# Reading an antibody interface on a PqqD family protein

Picture a tyrosine at the very end of a helix, with a second tyrosine just beyond it in the adjoining loop. That tyrosine marked the site on our target, a PqqD family protein from Bacteroidota. Our binder was an antibody Fv, with a heavy chain (HC) and a light chain (LC). Every structure and binding change here was predicted by computation, and none was observed in an experiment.

The target sequence: MKLRKDLMLRNLGDEYVIIDPEQDMIDMSKVYTLNETAAFLWRELQGEEFSVATVTEVLLTYYNVDRAIAEADALRLVQDFERQGLLTE

The starting design: VH: EVQLVESGGGLVQPGGSLRLSCAASGFTISSYFMHWVRQAPGKGLEWVASINPNDGSTSYADSVKGRFTISADTSKNTAYLQMNSLRAEDTAVYYCARSGGGSPRYQHKGYLHYWGQGTLVTVSS VL: DIQMTQSPSSLSASVGDRVTITCRASQSILKALAWYQQKPGKAPKLLIYSADWLQSGVPSRFSGSRSGTDFTLTISSLQPEDFATYYCQQARSNPLTFGQGTKVEIK

Predicted complex (target, then binder):
């Protein structure tokens, strides 16, 4: 799976948001909010073919976290990205 | 306030031993990777060792493997570097450092967010 | 082991100048790159991590960028307190490795 290339990540101070710059900027109900770790993963995975296992290994590489926790969080993140239409195809 | 205070540096003869301490305050070391980084006089930075205090896993630079041991005592909130079989090339200022950043569940392990003031180790006859 | 090559090893600049320091990794480190500032007799201080994430409390005149294995630290308008030595460091894998440093001196 791949992340959509046509979306922008923006830092709004306390949190990060994903926006579609081609949409009408007035419709703020379509922003999707990320914490810092999810925003890091967004940047890291951009342009890459990835799986839940890929996300898990990125988390284990950069963070002090147990594998079981990283696997569960990676699955949730991928499911959320799919549900919110952030993946291609 | 996060603070790291190194101690235990000094003059030692080649082949000798020395133990460095890194007293931490403002945080609990069990949640963070702790590191030792050294800087020889007039030279750049060299990573020496890292420890995850939760499970005790460690890693070392090749130049110190088998001679140096990093450890942590979570009850004293202190990290240590035991240095054995010291050589002249081990002469340096030794810094302890803590990783950080990220979110509450996800702390980075390889960046050196906070540094102590350093302690000088001189290995000379 | 991943080697980090910094350029230049030193530079002279005036207050207000735009300063650019580069760091090249010998292999891919993704975005796992930090920049540190060190003043004489002091410990290093983290400026930027993850290639372009500004550490809390660091002035916005500091910025980082990445192109493949090439990383850049930029100081948009050099201030008197910015005369120091700068180091890059990869955090992709052990052993953690630093560039050799870039000394920024007053012209």
């Amino acid at each position: 799976m791949k992340l959509r290339k046509d979306l922008m990540l923006r830092n709004l101070g306390d949190e990060y948001v994903i926006i579609d710059p081609e949409q009408d900027m007035i419709d703020m109900s379509k922003v999707y909010t990320l914490n810092e770790t999810a925003a890091f993963l967004w940047r890291e995975l951009q342009g890459e073919e990835f799986s839940v296992a890929t996300v898990t290994e990125v988390l284990l590489t950069y963070y002090n976290v147990d594998r079981a926790i990283a696997e569960a969080d990676a699955l949730r993140l991928v499911q959320d990205f799919e549900r919110q239409g952030l993946l291609t195809e | 306030e996060v603070q790291l205070v190194e101690s235990g540096g000094g003059l030692v003869q080649p082949g000798g031993s020395l133990r460095l301490s890194c007293a931490a305050s403002g945080f609990t070391i069990s949640s963070y990777f702790m590191h030792w980084v050294r800087q020889a006089p007039g030279k750049g930075l060299e990573w020496v060792a890292s420890i995850n205090p939760n499970d005790g896993s460690t890693s070392y630079a090749d130049s110190v493997k088998g001679r140096f041991t990093i450890s942590a005592d979570t009850s004293k909130n202190t990290a240590y570097l035991q240095m054995n079989s010291l050589r002249a090339e081990d002469t340096a200022v030794y810094y302890c450092a803590r990783s950080g950043g990220g979110s509450p569940r996800y702390q980075h392990k390889g960046y050196l967010h906070y540094w102590g003031q350093g302690t000088l180790v001189t290995v000379s006859s | 082991d991943i080697q980090m090559t910094q350029s230049p090893s030193s530079l002279s600049a005036s207050v207000g100048d735009r300063v650019t320091i580069t760091c090249r990794a010998s292999q891919s480190i993704l975005k796992a790159l930090a920049w540190y500032q060190q003043k004489p007799g002091k410990a290093p201080k983290l400026l930027i991590y993850s290639a372009d994430w500004l550490q809390s409390g660091v002035p916005s005149r500091f910025s980082g960028s990445r192109s493949g294995t090439d990383f850049t630290l930029t100081i948009s308008s050099l201030q008197p307190e910015d005369f120091a030595t700068y180091y890059c460091q990869q955090a992709r894998s052990n052993p953690l490795t630093f560039g050799q440093g870039t000394k920024v001196e007053i012209k």

Numbering runs sequentially along each chain. Binder residues carry HC or LC, and unmarked residues belong to the target. Each trial edited the best design so far, which we will call the parent.

## Trial 1: HC p.Gly102Arg

We began in CDR-H3, where HC Gly102 only grazed Glu36 and Tyr63. With HC p.Gly102Arg, the binder's predicted hold on the target loosened, and we kept the parent.

The variant had no reliable pose. Arginine might seem a natural partner for Glu36, but perhaps so long a side chain found no room.

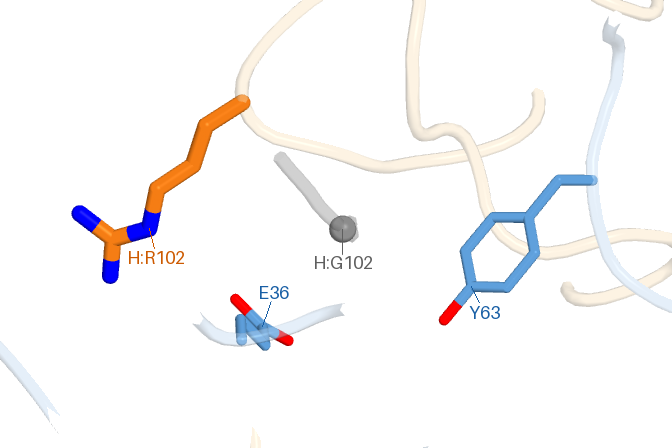
HC p.Gly102Arg laid onto the parent's pose near Glu36 and Tyr63, with the old side chain gray, the new one orange and target residues blue. The close-ups each come from a single predicted structure, whose polar contacts are dashed; some don't hold up in repeat predictions, and the text doesn't count them.

## Trial 2: HC p.Ser103Pro + p.Gln107Ala

Further along that loop, HC Ser103 hydrogen-bonded to Thr37, and HC Gln107 paired backbone to backbone with Asn64. Swapped into the parent, HC p.Ser103Pro + p.Gln107Ala severely impaired predicted binding and was discarded.

No trustworthy complex emerged. Proline lacks serine's hydroxyl and restricts the backbone, so it may have distorted the loop, though the alanine could share the blame.

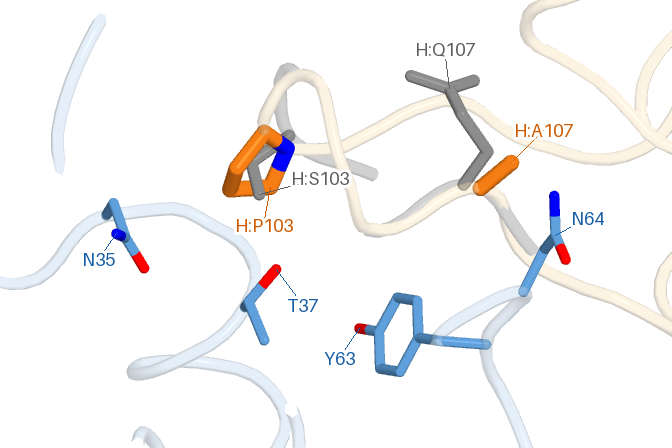
HC p.Ser103Pro + p.Gln107Ala, shown with Thr37, Tyr63 and Asn64.

## Trial 3: HC p.Asn52Phe + p.Tyr106Phe + LC p.Trp53Arg

HC Asn52, in CDR-H2, brushed Asn64. HC Tyr106, in CDR-H3, nestled among Thr37, Leu59, Tyr63, Val65 and Asp73, hydrogen-bonding to the last. LC Trp53, in CDR-L2, lay against Tyr16, Ala39, Phe40 and Arg43. With phenylalanine at both HC positions and arginine on the LC, computed binding was far below the parent's, so the parent stayed.

The placement was again uncertain. Losing the tyrosine hydroxyl and bringing a positive charge near Arg43 were both plausible costs, but we could not separate the three edits.

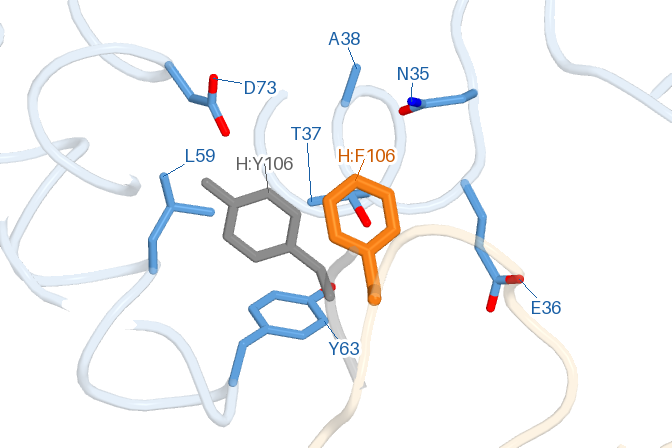
HC p.Tyr106Phe laid onto the parent's pose, with Thr37, Leu59, Tyr63 and Asp73.

## Trial 4: HC p.His108Trp + LC p.Ser50Tyr

In CDR-H3, HC His108 hydrogen-bonded to the Tyr62 backbone and leaned on Tyr63. In CDR-L2, LC Ser50 met Phe40. With HC p.His108Trp + LC p.Ser50Tyr, the modelled hold tightened, and this became the parent.

HC Trp108 reached Phe40, Tyr62 and Tyr63 and hydrogen-bonded to Glu36. LC Tyr50 touched Phe40 and Tyr62 and bonded to Glu44. Nearby, LC Lys31 gained contact with Tyr62, and LC Trp53 a hydrogen bond to Tyr16. Large rings with polar groups seemed to suit this aromatic, acid-bordered patch, although neither edit earned the credit alone.

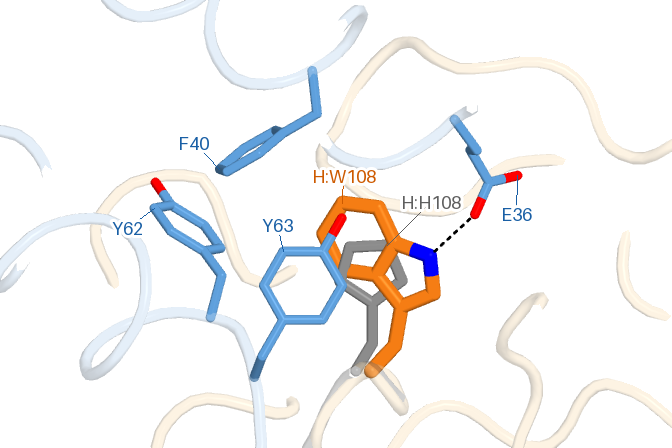
HC p.His108Trp, shown with Glu36, Phe40, Tyr62 and Tyr63.

## Trial 5: HC p.Trp108Phe + p.Lys109Leu + LC p.Asp52Tyr

HC Trp108 held the contacts we just saw. Its neighbor HC Lys109 hydrogen-bonded to the backbones of Leu60 and Tyr62 and lay along Tyr62, Tyr63 and Asn64. LC Asp52, in CDR-L2, formed a salt bridge with Arg43. Put into the parent, these three edits badly impaired predicted binding and were dropped.

There was no dependable pose to inspect. Each edit removed a polar group, whether an indole NH, an amine or a carboxylate, and the combined loss was probably too much.

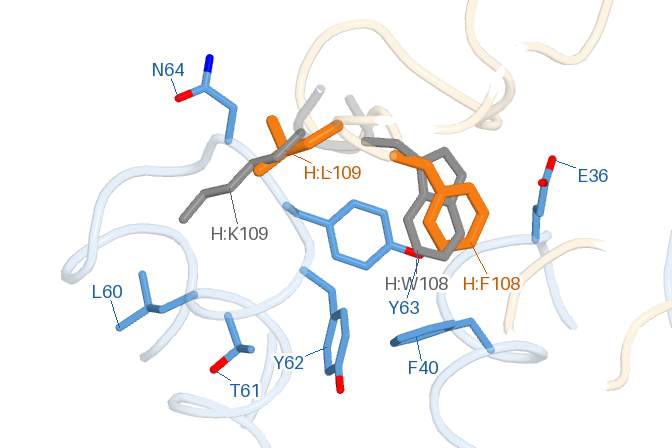
HC p.Trp108Phe + p.Lys109Leu, shown with Glu36, Phe40, Leu60, Tyr62, Tyr63 and Asn64.

## Trial 6: LC p.Trp53Tyr

In this parent, LC Trp53 covered Tyr16, Ala39 and Phe40 and hydrogen-bonded to Tyr16. Tyrosine here sent expected binding down relative to the parent, which we retained.

The new ring met Phe40 and Arg43 but no longer Tyr16 or Ala39. HC Trp108 also lost its bond to Glu36, and LC Lys31 its packing against Tyr62. A single ring apparently could not span what the indole had.

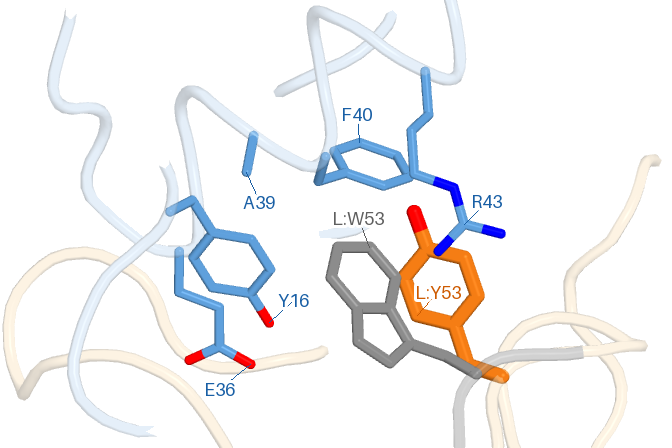
LC p.Trp53Tyr, shown with Tyr16, Ala39, Phe40 and Arg43.

## Trial 7: HC p.Gly102Ser

Now we returned to HC Gly102, which made only glancing contact with Glu36. With HC p.Gly102Ser, the predicted grip tightened, giving us a new parent.

The serine hydrogen-bonded to Thr37. Set beside the arginine result, this suggested room for a small polar group but not a long, charged one.

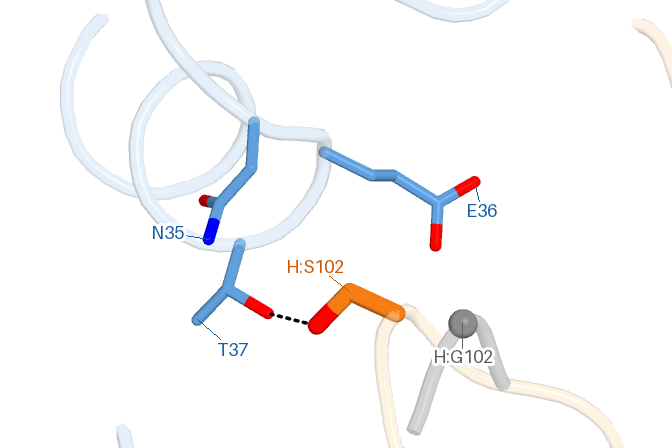
HC p.Gly102Ser, shown with Asn35, Glu36 and Thr37.

## Trial 8: LC p.Trp53Tyr

LC Trp53 now touched Tyr16, Glu36, Ala39, Phe40 and Arg43, still bonding to Tyr16. Swapped into this parent, LC p.Trp53Tyr greatly impaired modelled binding, so tryptophan stayed.

The tyrosine engaged only Arg43, through packing and a hydrogen bond. HC Ser102 gained contact with Glu36, but HC Trp108 again lost its bond there. Both backgrounds thus pointed toward the value of the broad indole.

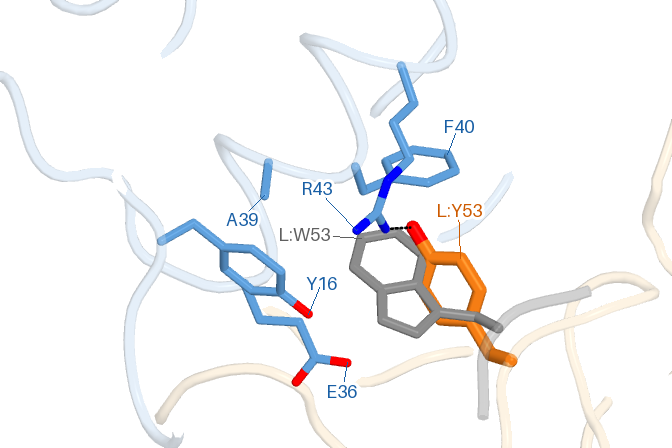
LC p.Trp53Tyr, shown with Tyr16, Glu36, Ala39, Phe40 and Arg43.

## Trial 9: HC p.Phe33Tyr + LC p.Tyr49Phe

Here one hydroxyl was added and another removed. HC Phe33, in CDR-H1, rested against Asn64, while the framework residue LC Tyr49 touched and hydrogen-bonded to Glu36. Computed binding for the pair was down against the parent, and neither edit was kept.

HC Tyr33 still met Asn64, but LC Phe49 only skimmed Glu36. The missing hydrogen bond was the likelier cause, though it was not tested alone.

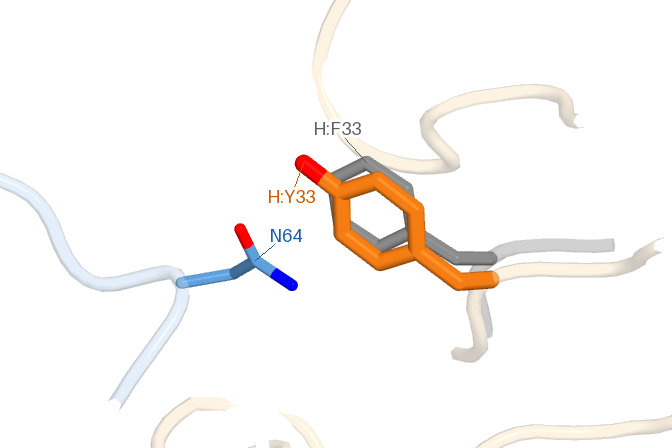
HC p.Phe33Tyr, shown with Asn64.

## Trial 10: LC p.Leu30Val

In CDR-L1, LC Leu30 made faint contact with Thr61 and Tyr62. With LC p.Leu30Val, the predicted hold loosened sharply, and the parent stood.

Valine still grazed Tyr62. So small a change in contacts did not explain so large a drop.

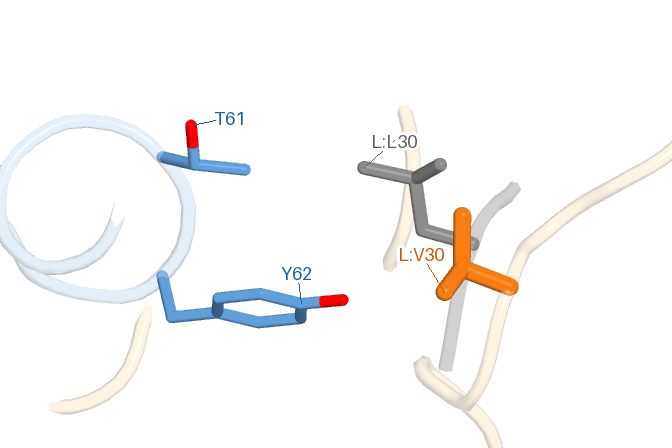
LC p.Leu30Val, shown with Thr61 and Tyr62.

## Trial 11: LC p.Ala32Ile

Two residues along, LC Ala32 just reached Tyr62. Introduced into the parent, LC p.Ala32Ile did not appreciably alter predicted binding and was not adopted.

Isoleucine settled against Tyr62, and LC Tyr50 gained packing with Glu44, but LC Lys31 lost its backbone hydrogen bond to Tyr62. Gains and loss may have cancelled.

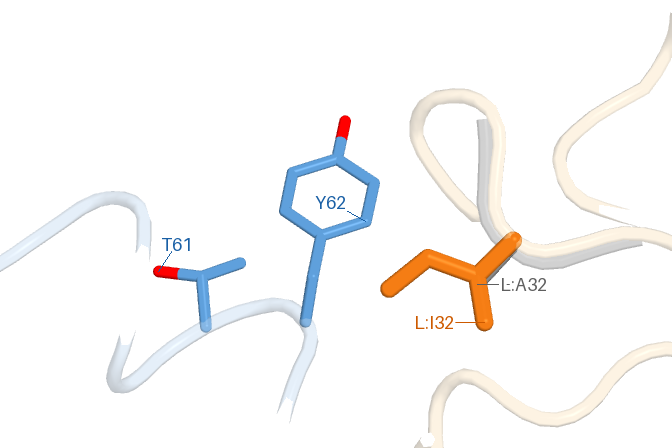
LC p.Ala32Ile, shown with Thr61 and Tyr62.

## Trial 12: HC p.Arg105Lys + LC p.Ala32Ile

HC Arg105, in CDR-H3, lay against Ile69 and formed a salt bridge with Asp73, while LC Ala32 again skimmed Tyr62. With lysine and isoleucine in their places, modelled binding was about level with the parent, which remained.

The isoleucine made the same trade at Tyr62. The lysine kept Ile69 but lost the salt bridge. Since isoleucine alone had been neutral, that bridge seemed to contribute little.

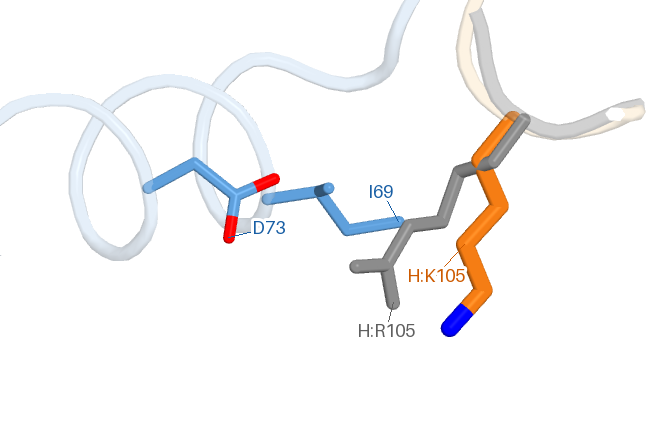
HC p.Arg105Lys, shown with Ile69 and Asp73.

## Trial 13: HC p.Tyr111Leu + LC p.Leu30Val + p.Tyr50Ala

HC Tyr111, in CDR-H3, had no persistent target contact. LC Leu30 brushed Thr61 and Tyr62, and LC Tyr50 touched Phe40 and Tyr62 and bonded to Glu44. With all three edits, the computed hold tightened, and the variant became the parent.

HC Leu111 made no lasting contact either. LC Val30 now sat against Tyr62, and LC Ala50 merely grazed Phe40. LC Lys31 gained packing with Glu44, while HC Lys109 lost it with Thr61.

Notice that the same valine had been very costly alone, so its effect evidently depended on its surroundings. Perhaps removing the LC Tyr50 ring let CDR-L1 settle closer, but no single edit could be credited.

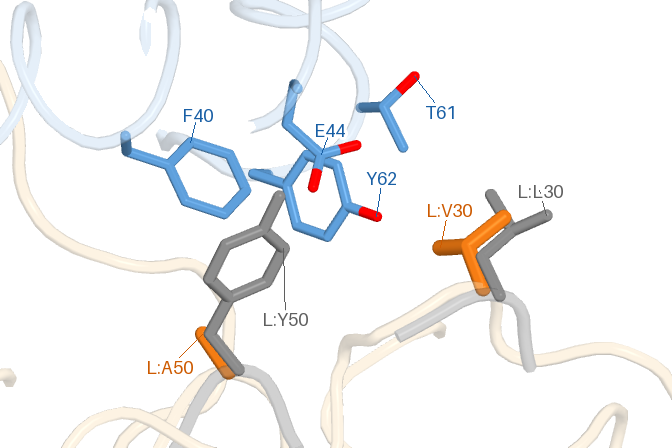
LC p.Leu30Val + p.Tyr50Ala, shown with Phe40, Glu44, Thr61 and Tyr62.

## Trial 14: HC p.Gln107Thr

HC Gln107 still paired with Asn64 through the backbones. Swapped into the parent, HC p.Gln107Thr left expected binding essentially unaltered, so glutamine stayed.

Threonine preserved the pairing and added a hydrogen bond to Asn64, as did the HC Trp108 backbone. Such bonds may simply have replaced bonds to water.

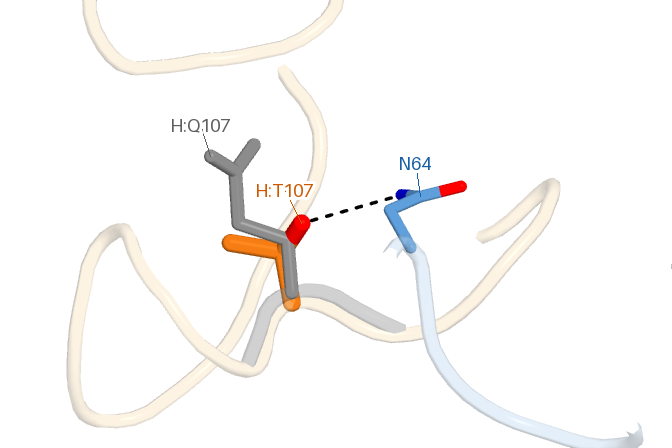
HC p.Gln107Thr, shown with Asn64.

## Trial 15: LC p.Lys31Asn

In CDR-L1, LC Lys31 lay against Glu44 and Tyr62, with a salt bridge to the first and a backbone hydrogen bond to the second. Asparagine here brought predicted binding below the parent's and was rejected.

It kept the Tyr62 contacts but offered Glu44 only a neutral hydrogen bond. LC Ala50 gained packing with Phe40, and LC Tyr49 lost it with Glu36. Lysine's charge and reach probably mattered.

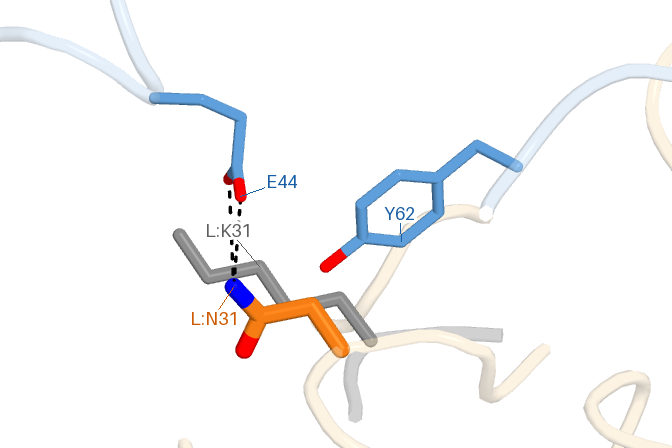
LC p.Lys31Asn, shown with Glu44 and Tyr62.

## Trial 16: HC p.Phe33Met + p.Tyr106Met + p.Gly110Thr

HC Phe33 rested against Asn64, which HC Gly110 in CDR-H3 lightly touched. HC Tyr106 still filled its pocket and bonded to Asp73. With these three edits, the modelled hold loosened greatly, and we kept the parent.

HC Met33 retained Asn64, whereas HC Thr110 had no stable contact. HC Met106 reached much of the pocket but lost Leu59 and the Asp73 hydrogen bond. LC Val30 lost its packing with Tyr62, while LC Ala50 gained some with Phe40. The pocket was a likely source of the damage, though replacing glycine might also have strained the loop.

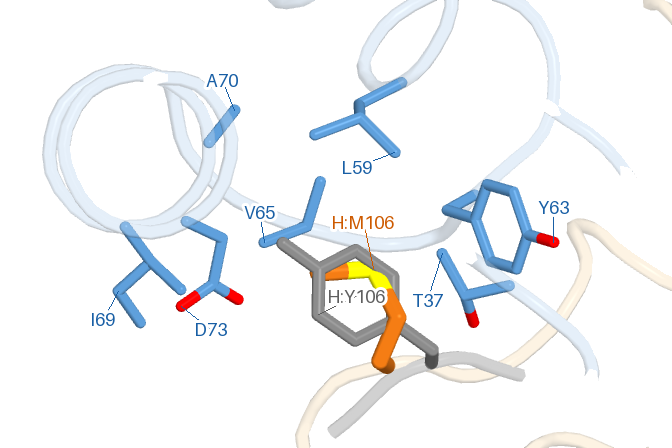
HC p.Tyr106Met, shown with Thr37, Leu59, Tyr63, Val65 and Asp73.

## Trial 17: HC p.Phe33Tyr + p.Tyr106Asp + LC p.Val30Pro

HC Phe33 met Asn64, HC Tyr106 occupied its pocket, and LC Val30 leaned on Tyr62. Placed in the parent, this trio heavily impaired predicted binding and was set aside.

HC Tyr33 kept Asn64, but HC Asp106 managed only a hydrogen bond to Thr37. LC Pro30 scarcely reached Tyr62, and HC Lys109 lost its packing with Asn64. A short acid plausibly suited neither the greasy pocket nor nearby Asp73, although the other edits may have contributed.

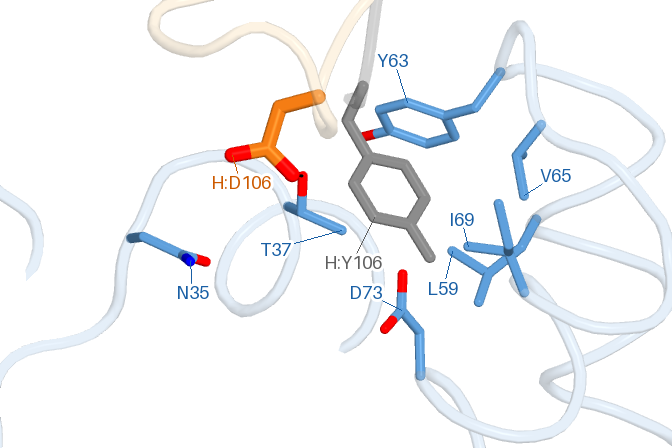
HC p.Tyr106Asp, shown with Thr37, Leu59, Tyr63, Val65 and Asp73.

## What this target wants from a binder

The best design came from trial 13. Relative to the start, it carried HC p.Gly102Ser + p.His108Trp + p.Tyr111Leu + LC p.Leu30Val + p.Ser50Ala. Its predicted binding was far better, and its interface was modelled with confidence.

The final design: VH: EVQLVESGGGLVQPGGSLRLSCAASGFTISSYFMHWVRQAPGKGLEWVASINPNDGSTSYADSVKGRFTISADTSKNTAYLQMNSLRAEDTAVYYCARSGGSSPRYQWKGLLHYWGQGTLVTVSS VL: DIQMTQSPSSLSASVGDRVTITCRASQSIVKALAWYQQKPGKAPKLLIYAADWLQSGVPSRFSGSRSGTDFTLTISSLQPEDFATYYCQQARSNPLTFGQGTKVEIK

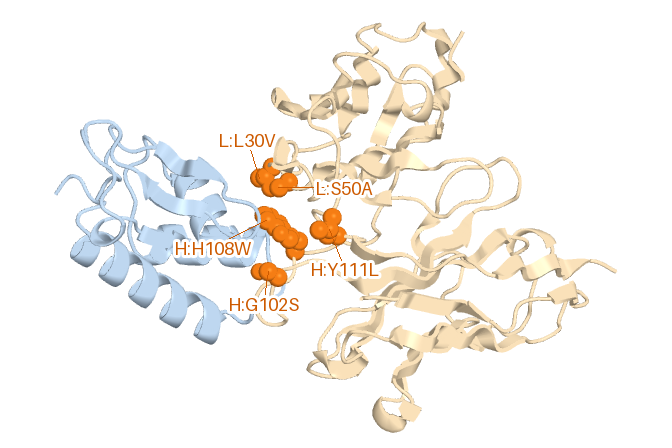
The whole final complex, with the target pale blue, the binder pale orange and the side chains that differ from the start as orange spheres.

So what did the predictions favor? First, they favored large aromatics able to hydrogen-bond. HC Tyr106 filled the pocket by Leu59 and Val65 and bonded to Asp73; every variant replacing it fared far worse, though always alongside other edits. HC Trp108 spanned Phe40, Tyr62 and Tyr63 and bonded to Glu36. LC Trp53 covered Tyr16, Ala39, Phe40 and Arg43, where even tyrosine fell short.

Second, they favored matched polar partners: LC Lys31 for Glu44 and, on less direct evidence, LC Asp52 for Arg43 and LC Tyr49 for Glu36. HC Gln107 and HC Lys109 held the target's backbone at Asn64 and Tyr62. A small serine was preferred at HC 102, although its Thr37 bond was not among the final model's contacts.

Finally, they argued against arginine at HC 102, shrinking those aromatics, or removing the charge at LC 31. Extra contacts at LC 32 and HC 107 brought no predicted gain, and valine at LC 30 was favored only together with alanine at LC 50 and leucine at HC 111.